# Designing a minibinder for an actinomycete HEPN domain

The target is a HEPN domain-containing protein from Actinomycetes.

Target sequence: MARWPRGEATIERLLAAGDLDAIDRSASDGGPLLAQAQRRLKIAEAALDIDTDGAYTNAYDAARLAATALLTQQGLRPTTRGGHRAVEEALLAQFGQGFAKFGVMRRRRHELDYPAATYTESSREEAEGAVGVARLFLDASKKILAELGFFDS

Starting binder sequence: MKKNKLTEEERREIRDYKDFREKFRPVAKEFKKKSGGNDIALSLIIHVRENKRERYKELAKKAR

Backbone model:
Amino acid sequence: MARWPRGEATIERLLAAGDLDAIDRSASDGGPLLAQAQRRLKIAEAALDIDTDGAYTNAYDAARLAATALLTQQGLRPTTRGGHRAVEEALLAQFGQGFAKFGVMRRRRHELDYPAATYTESSREEAEGAVGVARLFLDASKKILAELGFFDS
Amino acid sequence: MKKNKLTEEERREIRDYKDFREKFRPVAKEFKKKSGGNDIALSLIIHVRENKRERYKELAKKAR
């Protein structure tokens, strides 16, 4: 079986809507994005003692880059139109309810970057939680990347 | 007749599932301990394993 069978209808809809692009098999290596995610996680870990919002934001970015690597490995890439929402939607459909937490982090990160009147900065505990989630997700992504098939055929 | 219903690629898929299961059994246990349960990392591992198991079941049924 050449492609990931769960969430196929969602992926096809996102492709048809222009929220995701198909990319050539020659460009379908998620490894470089995982390496970039690792560097972002290191920044997040360092930021915990300096700026908890910054630690949270960088932890989310590490998780997003790892999530994008999972899609890239399958020959899928989010477009400007699809953005982070398309990544969240695709992975929730492919890998299940545990990815709802990715959406929670995405919305909280937006709140930290674009504060409204009800804004509260992240606590140390909240930021540490985000860093922990990103670390485990990145570790899991590295271990399974080669098991993902190209989304075509 | 029934025994030749699987292609060589399909036979390889059965072997790949068995190898994956053995390789990732300790990985899944590790992530369950570290995460305390239902999180992104464990969800990823479980769904990869479940997908391969479902394919294996299809091929086993075809081979009967």
């Amino acid at each position: 079986m050449a492609r990931w069978p769960r969430g196929e209808a969602t992926i096809e809809r996102l492709l048809a809507a222009g929220d995701l692009d198909a990319i050539d098999r020659s460009a379908s290596d998620g490894g470089p994005l995982l390496a970039q995610a690792q560097r972002r996680l290191k920044i997040a870990e360092a930021a915990l003692d300096i700026d908890t919002d910054g630690a949270y934001t960088n932890a989310y970015d590490a998780a997003r880059l790892a999530a994008t690597a999972l899609l890239t490995q399958q020959g899928l890439r989010p477009t400007t139109r699809g953005g982070h929402r398309a990544v969240e939607e695709a992975l929730l459909a492919q890998f299940g309810q545990g990815f709802a937490k990715f959406g929670v982090m995405r919305r909280r990160r937006h709140e930290l970057d674009y504060p409204a009147a009800t804004y509260t900065e992240s606590s140390r505990e909240e930021a540490e939680g985000a860093v922990g989630v990103a670390r485990l997700f990145l570790d899991a992504s590295k271990k399974i990347l080669a098991e993902l098939g190209f989304f075509d055929s | 007749m029934k025994k030749n219903k699987l292609t060589e690629e399909e036979r390889r898929e059965i072997r790949d599932y068995k190898d994956f299961r053995e390789k990732f059994r300790p990985v899944a246990k590790e992530f369950k301990k570290k995460s305390g349960g239902n999180d992104i990392a464990l969800s990823l591992i479980i769904h990869v394993r479940e997908n391969k198991r479902e394919r294996y079941k299809e091929l086993a049924k075809k081979a009967r």

Every structure and binding outcome here comes from computation rather than experiment.

## Phe24→Tyr + Ala41→Val

When Phe24→Tyr + Ala41→Val is modeled in the binder, the complex is greatly destabilized. In the parent sequence, Phe24 on helix 1 rests against the target's Lys143 and Ile144, and Ala41 on helix 2 meets its Leu136. The mutant has no reliable docked position. Both swaps add bulk, so crowding is plausible, though neither can be blamed alone. The parent sequence stays, as it does whenever a mutant fails to improve on it.

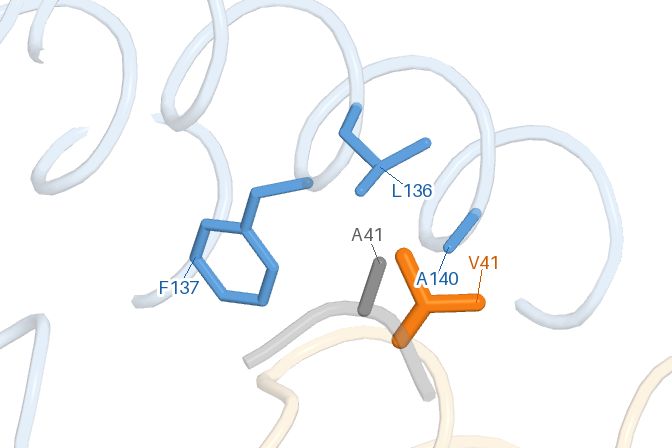
Ala41→Val beside Leu136, Phe137 and Ala140, with the old side chain gray, the new one orange and target residues blue. Each close-up shows one of several predicted models, with close polar atoms joined by dashes; the text goes by what most predictions agree on, which may be fewer bonds.

## Leu44→Asn

The model suggests that Leu44→Asn leaves affinity for the target lower than before. Leu44, on helix 2, fills a hydrophobic pocket lined by the target's Leu70, Phe95, Phe99, Phe137, Ala140 and Ile144. With asparagine, the binder's placement becomes uncertain. The two side chains are similar in size, so the likely problem is polarity: an amide gives up water and finds few hydrogen-bond partners in such a pocket.

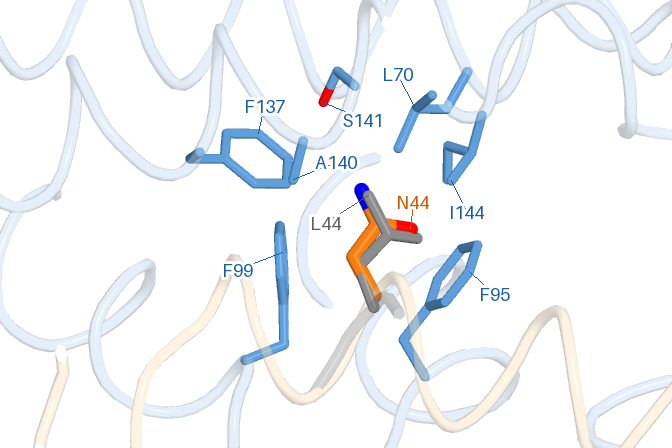
Leu44→Asn among the target's Leu70, Phe95, Phe99, Phe137 and Ile144.

## Phe31→Val + Ile40→Ser + Leu44→Ser

Where Phe31→Val + Ile40→Ser + Leu44→Ser is made, predicted affinity falls steeply. The binder's Phe31, on helix 1, covers the target's Leu136, Asp139, Ala140 and Lys143, while Ile40, on helix 2, lies against Phe99, Lys101, Phe102 and Phe137. Shrinking both along with Leu44 removes much nonpolar surface, which probably explains why no dependable complex emerges.

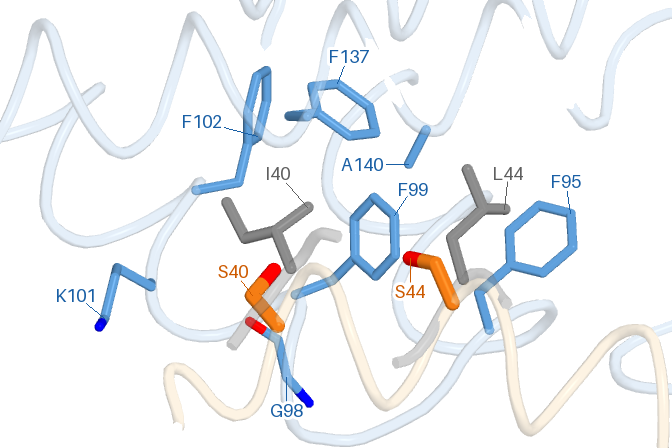
Leu44→Ser and Ile40→Ser, laid onto the parent's pose, near the target's Phe95, Phe99, Phe102 and Phe137.

## Val27→Trp + Phe31→Arg

Let's talk about Val27→Trp + Phe31→Arg. It leaves predicted binding about the same. Arg31 keeps only the target's Leu136 from the patch that phenylalanine covered. One turn away on helix 1, Trp27 retains valine's contact with the target's Lys143 and also reaches Ala140. The large ring may make up for some of the lost coverage, but this mutant is not carried forward.

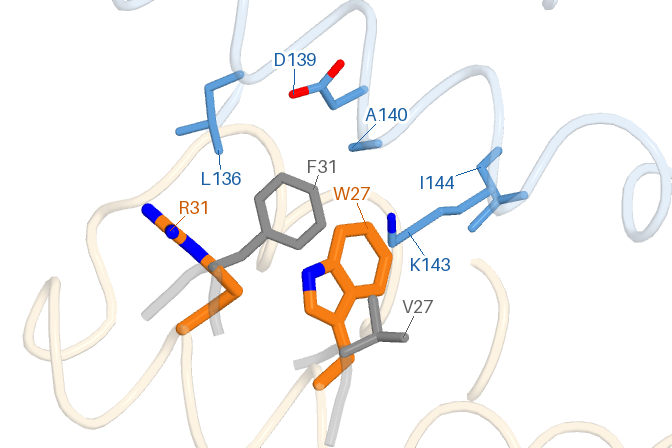
Phe31→Arg and Val27→Trp beside the target's Leu136, Asp139, Ala140 and Lys143.

## Phe24→Met

When Phe24→Met is modeled, the complex is stabilized. Methionine keeps the contact with the target's Lys143 but lets go of Ile144. Elsewhere, the binder's His47 gains the target's Trp4, and its Ser43 loosens from Phe99. These trades do not clearly explain the gain, although a flexible chain may let the helices settle better than a rigid ring does. Met24 enters the parent sequence.

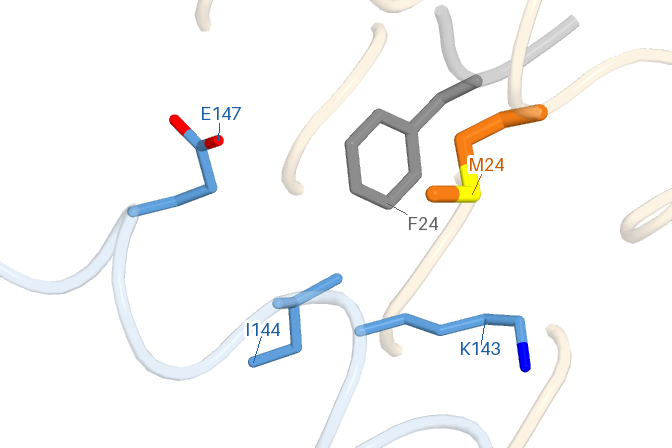
Phe24→Met near the target's Lys143, Ile144 and Glu147.

## Ser43→Thr + Leu44→Phe

The model suggests that Ser43→Thr + Leu44→Phe leaves affinity far lower than before. The binder's Ser43 only brushes the target's Phe95 and Gly98, next to the pocket holding Leu44, and the mutant cannot be placed with any certainty. Phenylalanine is hydrophobic but may be too large for that pocket. Threonine's extra methyl group could also interfere.

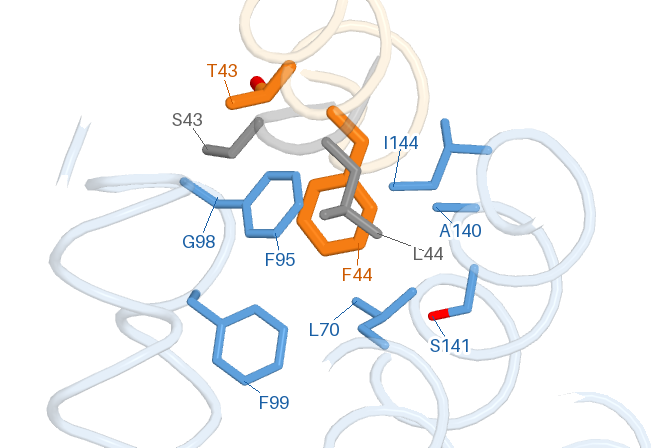
Leu44→Phe and Ser43→Thr near the target's Leu70, Phe95, Gly98 and Phe99.

## Phe20→His + Ile40→Met

Where Phe20→His + Ile40→Met is made, predicted affinity climbs. On helix 1, His20 stays against the target's Glu147 and adds a hydrogen bond that phenylalanine cannot make. Met40 gives up the target's Lys101 but keeps Phe99, Phe102 and Phe137, aromatic neighbors that suit a pliable, sulfur-containing chain. The binder's Leu44 also reaches the target's Ser141, while Met24 leaves Lys143. Either swap could account for the gain, and both join the parent sequence.

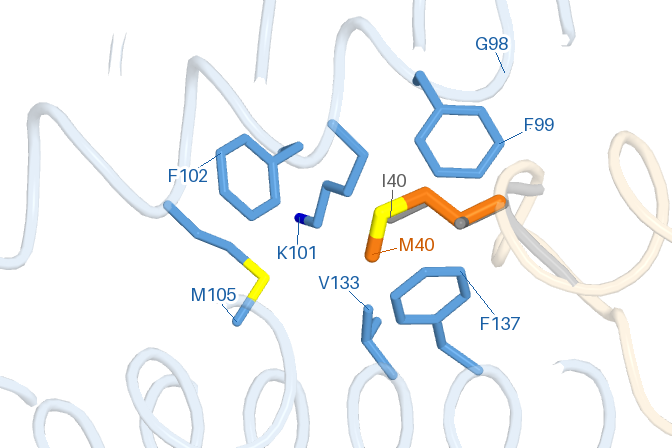
Ile40→Met beside the target's Phe99, Lys101, Phe102 and Phe137.

## Glu9→Gln + Phe31→Ile + Met40→Phe

Let's talk about Glu9→Gln + Phe31→Ile + Met40→Phe. It badly hurts predicted binding. Ile31 holds none of the ring's contacts, and Gln9, early in helix 1, loses a faint touch on the target's Met1. Phe40 trades the target's Phe102 for Gly98, Lys101 and Val133. The binder's Ile45 also leaves the target's Ala140, and its Asp16 comes near the like-charged Glu147. Uncovering the patch under position 31 looks costly, but the swaps cannot be separated.

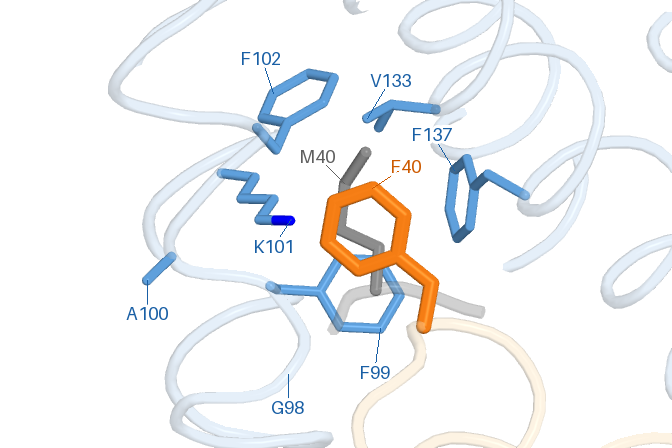
Met40→Phe among the target's Gly98, Phe99, Lys101, Phe102, Val133 and Phe137.

## Glu30→Val + Asn38→Trp + Ile45→Val

When Glu30→Val + Asn38→Trp + Ile45→Val is modeled, the complex is destabilized. Val30, on helix 1, loses glutamate's slight contact with the target's Lys143. Trp38, in the loop before helix 2, merely grazes the target's Gly98, so its large ring seems to earn little. Val45, on helix 2, is shorter than isoleucine and hardly reaches the target's Ala140, which may contribute to the loss.

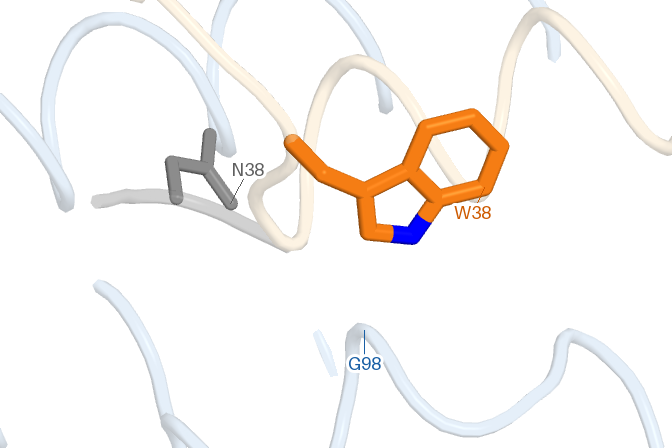
Asn38→Trp near the target's Gly98, with the old binder laid onto the new pose.

## Leu44→His + Ile45→Lys

The model suggests that Leu44→His + Ile45→Lys leaves affinity much lower than before. One swap offers a polar ring to the hydrophobic pocket, and the other puts a charge where isoleucine met the target's Ala140. No trustworthy binding arrangement results. Either swap could be responsible, since both make a nonpolar face harder to bury.

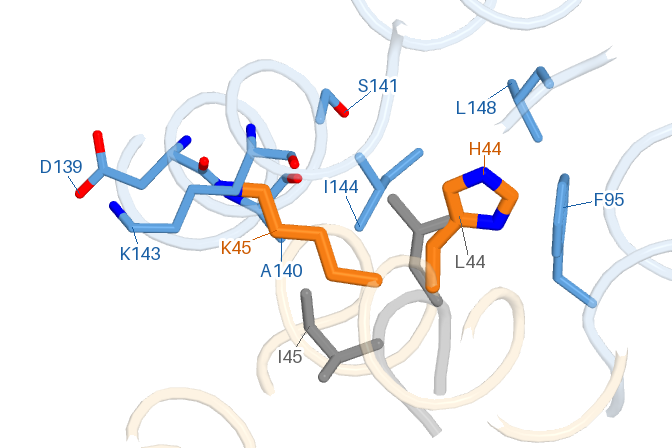
Leu44→His and Ile45→Lys, laid onto the parent's pose, near the target's Phe95, Ala140, Lys143 and Ile144.

## Glu9→Lys

Where Glu9→Lys is made, predicted affinity slips. Glu9 only skims the target's Met1, and lysine makes no lasting contact. So small a change in contacts does not explain the result. Reversing the charge might affect the binder's own helix or its longer-range attraction to the target.

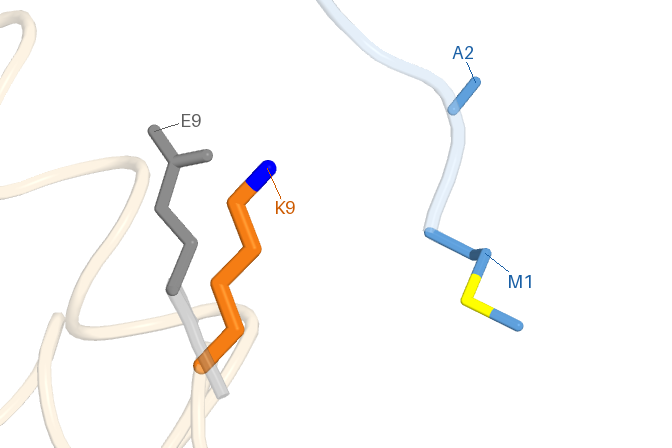
Glu9→Lys near the target's Met1 and Ala2.

## Leu44→Glu

Let's talk about Leu44→Glu. It severely hurts predicted binding. Leucine's contacts with the target's Phe95, Phe99, Phe137 and their neighbors give way to an unresolved complex. Burying a carboxylate generally costs more than burying a neutral amide, which fits this lone swap faring even worse than asparagine did.

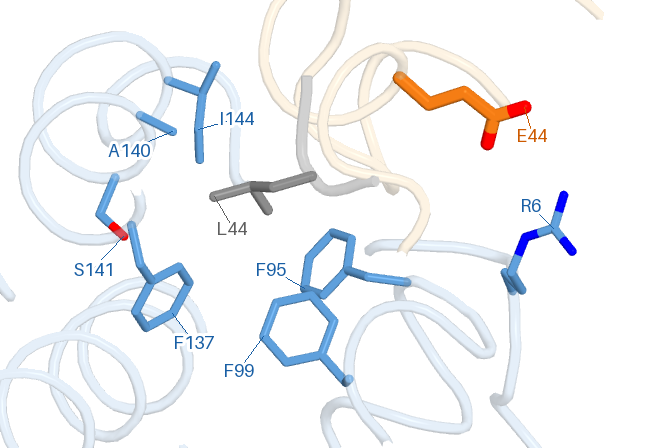
Leu44→Glu, laid onto the parent's pose, among the target's Phe95, Phe99, Phe137 and Ile144.

## Ala41→Leu

When Ala41→Leu is modeled, the complex is strongly destabilized. Leucine keeps the target's Leu136 and adds Val133, but its neighbors on helix 2 suffer. The binder's Met40, Leu44 and Ile45 lose the target's Phe102, Ser141 and Ala140, respectively. The larger side chain appears to wedge the helix away, a reading consistent with the earlier Val41 mutant. A new contact can cost more than it brings.

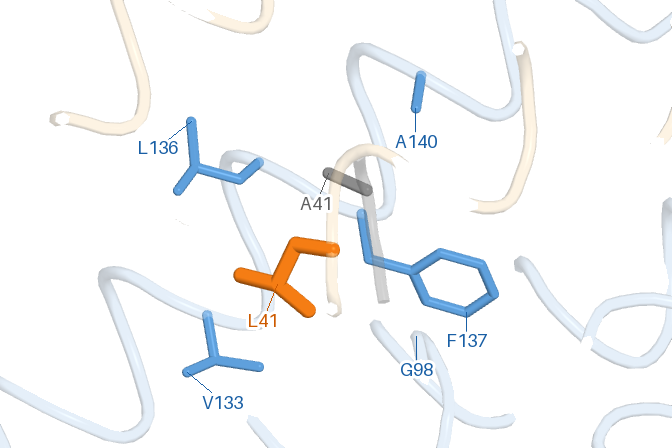
Ala41→Leu beside the target's Val133, Leu136, Phe137 and Ala140.

## Glu13→Asn + Lys52→Met

The model suggests that Glu13→Asn + Lys52→Met leaves affinity far lower than before. Position 13, on helix 1, has no stable target contact in either form. Lys52, in the loop after helix 2, forms a salt bridge with the target's Glu147, whereas methionine scarcely reaches it. The binder's Ser43 gains a hydrogen bond to the backbone of the target's Gly98. The broken bridge is the visible loss, but the contacts do not establish it as the cause.

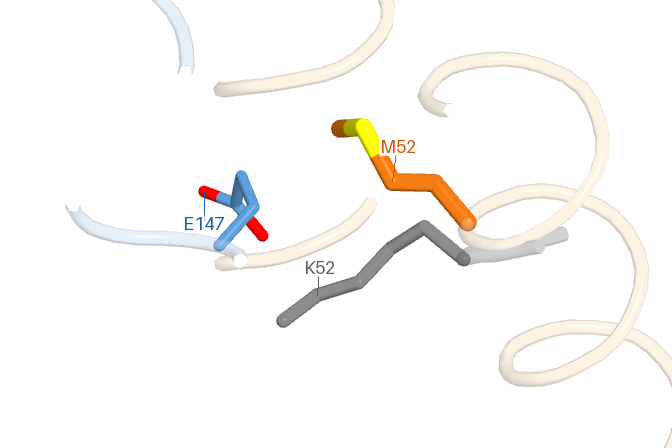
Lys52→Met beside the target's Glu147.

## Glu58→Gln

Where Glu58→Gln is made, predicted affinity is essentially preserved. Position 58 lies on helix 3, and neither side chain engages the target. Removing this distant charge seems to matter little, and the parent sequence keeps glutamate.

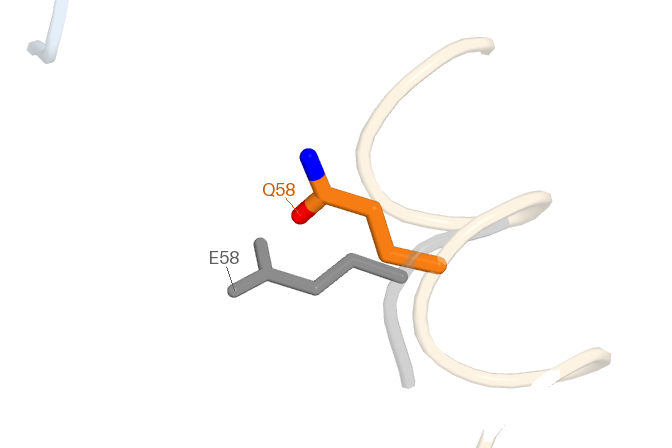
Glu58→Gln, with no target residue close enough to be drawn.

## Glu9→Asp + Glu13→Leu + Ser35→Asp

Let's talk about Glu9→Asp + Glu13→Leu + Ser35→Asp. It makes little difference to predicted binding. Asp9 loses its light touch on the target's Met1, and Leu13 picks one up. Asp35, in the loop after helix 1, no longer brushes the target's Leu136. These marginal contacts seem dispensable. Unlike glutamine and lysine, aspartate keeps position 9 negative, hinting that charge matters there. The parent sequence is unchanged.

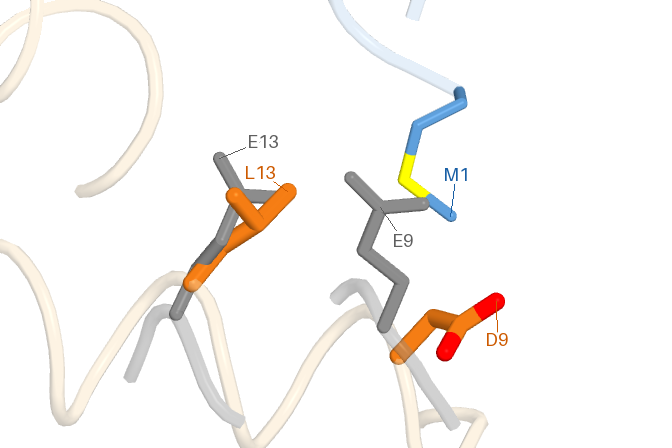
Glu9→Asp and Glu13→Leu near the target's Met1, with the old binder laid onto the new pose.

## Val27→Ile + Asn38→Gly + Lys52→Gly

When Val27→Ile + Asn38→Gly + Lys52→Gly is modeled, the complex is stabilized. Ile27 meets the target's Lys143 more lightly than valine did, Gly38 just grazes Gly98, and Gly52 gives up the salt bridge with Glu147. That bridge is therefore not essential, and its loss alone is an unlikely explanation for the Met52 mutant.

The binder's Ser43 again bonds to the backbone of the target's Gly98, but it also did so in that poorer mutant, so the contacts leave the gain unexplained. Glycine allows unusual backbone angles and may help the loops seat helix 2. All three swaps enter the parent sequence.

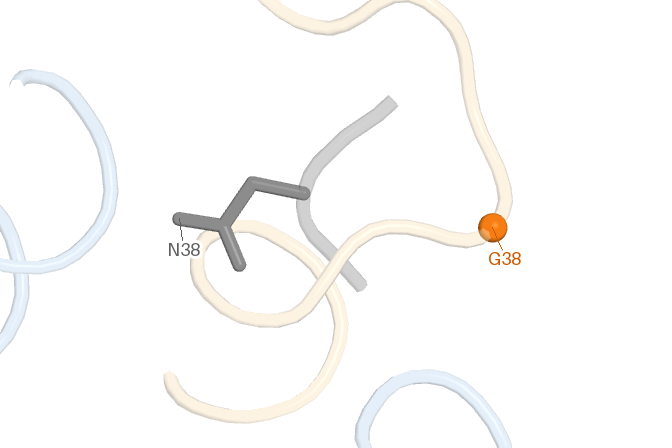
Asn38→Gly, with the old binder laid onto the new pose and no target residue close enough to be drawn.

## Val48→Glu

The model suggests that Val48→Glu leaves affinity much lower than before. Val48, late in helix 2, nestles against the target's Trp4, Ile144 and Glu147. With glutamate, the binder finds no well-defined position. The swap probably pays twice, by burying a charge against nonpolar groups and by placing it near another carboxylate.

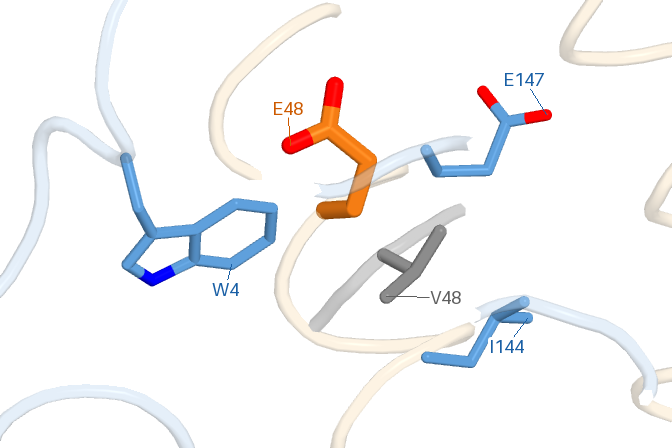
Val48→Glu, laid onto the parent's pose, near the target's Trp4, Ile144 and Glu147.

## Lys23→Leu + Ile45→Gln

Where Lys23→Leu + Ile45→Gln is made, predicted affinity drops sharply. In the parent sequence, Lys23 on helix 1 now supplies a salt bridge to the target's Glu147, and Ile45 sits against Ala140. The mutant removes that positive charge and makes position 45 polar, and its docking becomes doubtful. Either loss, or both, could be the cause.

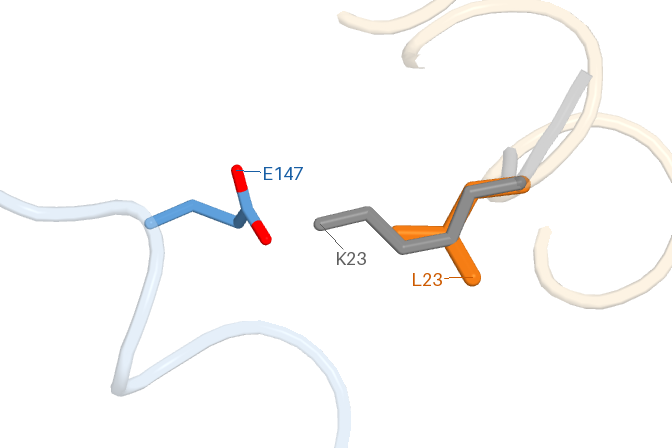
Lys23→Leu, laid onto the parent's pose, beside the target's Glu147.

## The resulting design

The best design overall carries Phe20→His + Phe24→Met + Val27→Ile + Asn38→Gly + Ile40→Met + Lys52→Gly. It is predicted to bind far better than the starting binder, with a confidently modeled interface.

Final binder sequence: MKKNKLTEEERREIRDYKDHREKMRPIAKEFKKKSGGGDMALSLIIHVRENGRERYKELAKKAR

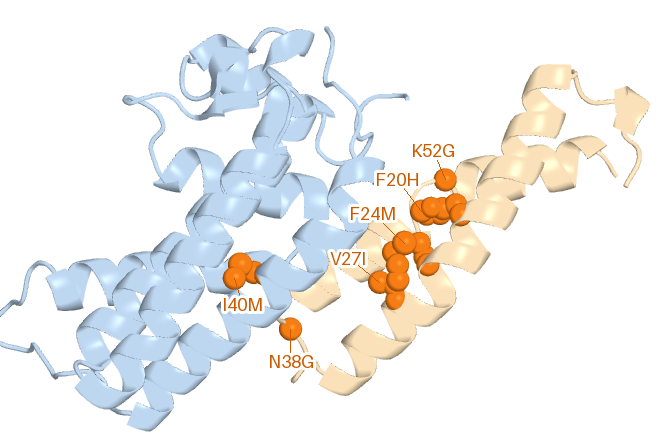
The whole final complex, with the target pale blue, the binder pale orange and side chains that differ from the start as orange spheres.

## What this target wants from a binder

The predictions favor a closely fitted, nonpolar face on helix 2. Leu44 is its center, in the pocket formed by the target's Leu70, Phe95, Phe99, Phe137, Ala140 and Ile144, and every mutant replacing it fares worse. Around it, they favor a small Ala41 against the target's Leu136 and an uncharged Val48 against Trp4 and Ile144. Met40 suits the target's Phe99, Phe102 and Phe137, and Ile45 suits Ala140, though neither position is tested alone.

On helix 1, they favor flexible methionine over phenylalanine at position 24, which ends up against the target's Ile144. They also favor broad coverage of the target's Leu136 to Lys143 patch, supplied by Phe31. Arginine there is tolerated in the company of Trp27.

Polar contacts line the edges of the final model. The binder's Lys23 and Lys34 form salt bridges with the target's Glu147 and Asp139. Its Ser43 bonds to the backbone of the target's Phe95 and Gly98, and its His47 to Arg6 and the Phe95 backbone. Glycines at binder positions 38 and 52 are compatible with this fit.

The predictions argue most clearly against polar or charged side chains at binder position 44, a negative charge at 48, extra bulk at 41 and, for less obvious reasons, lysine at 9.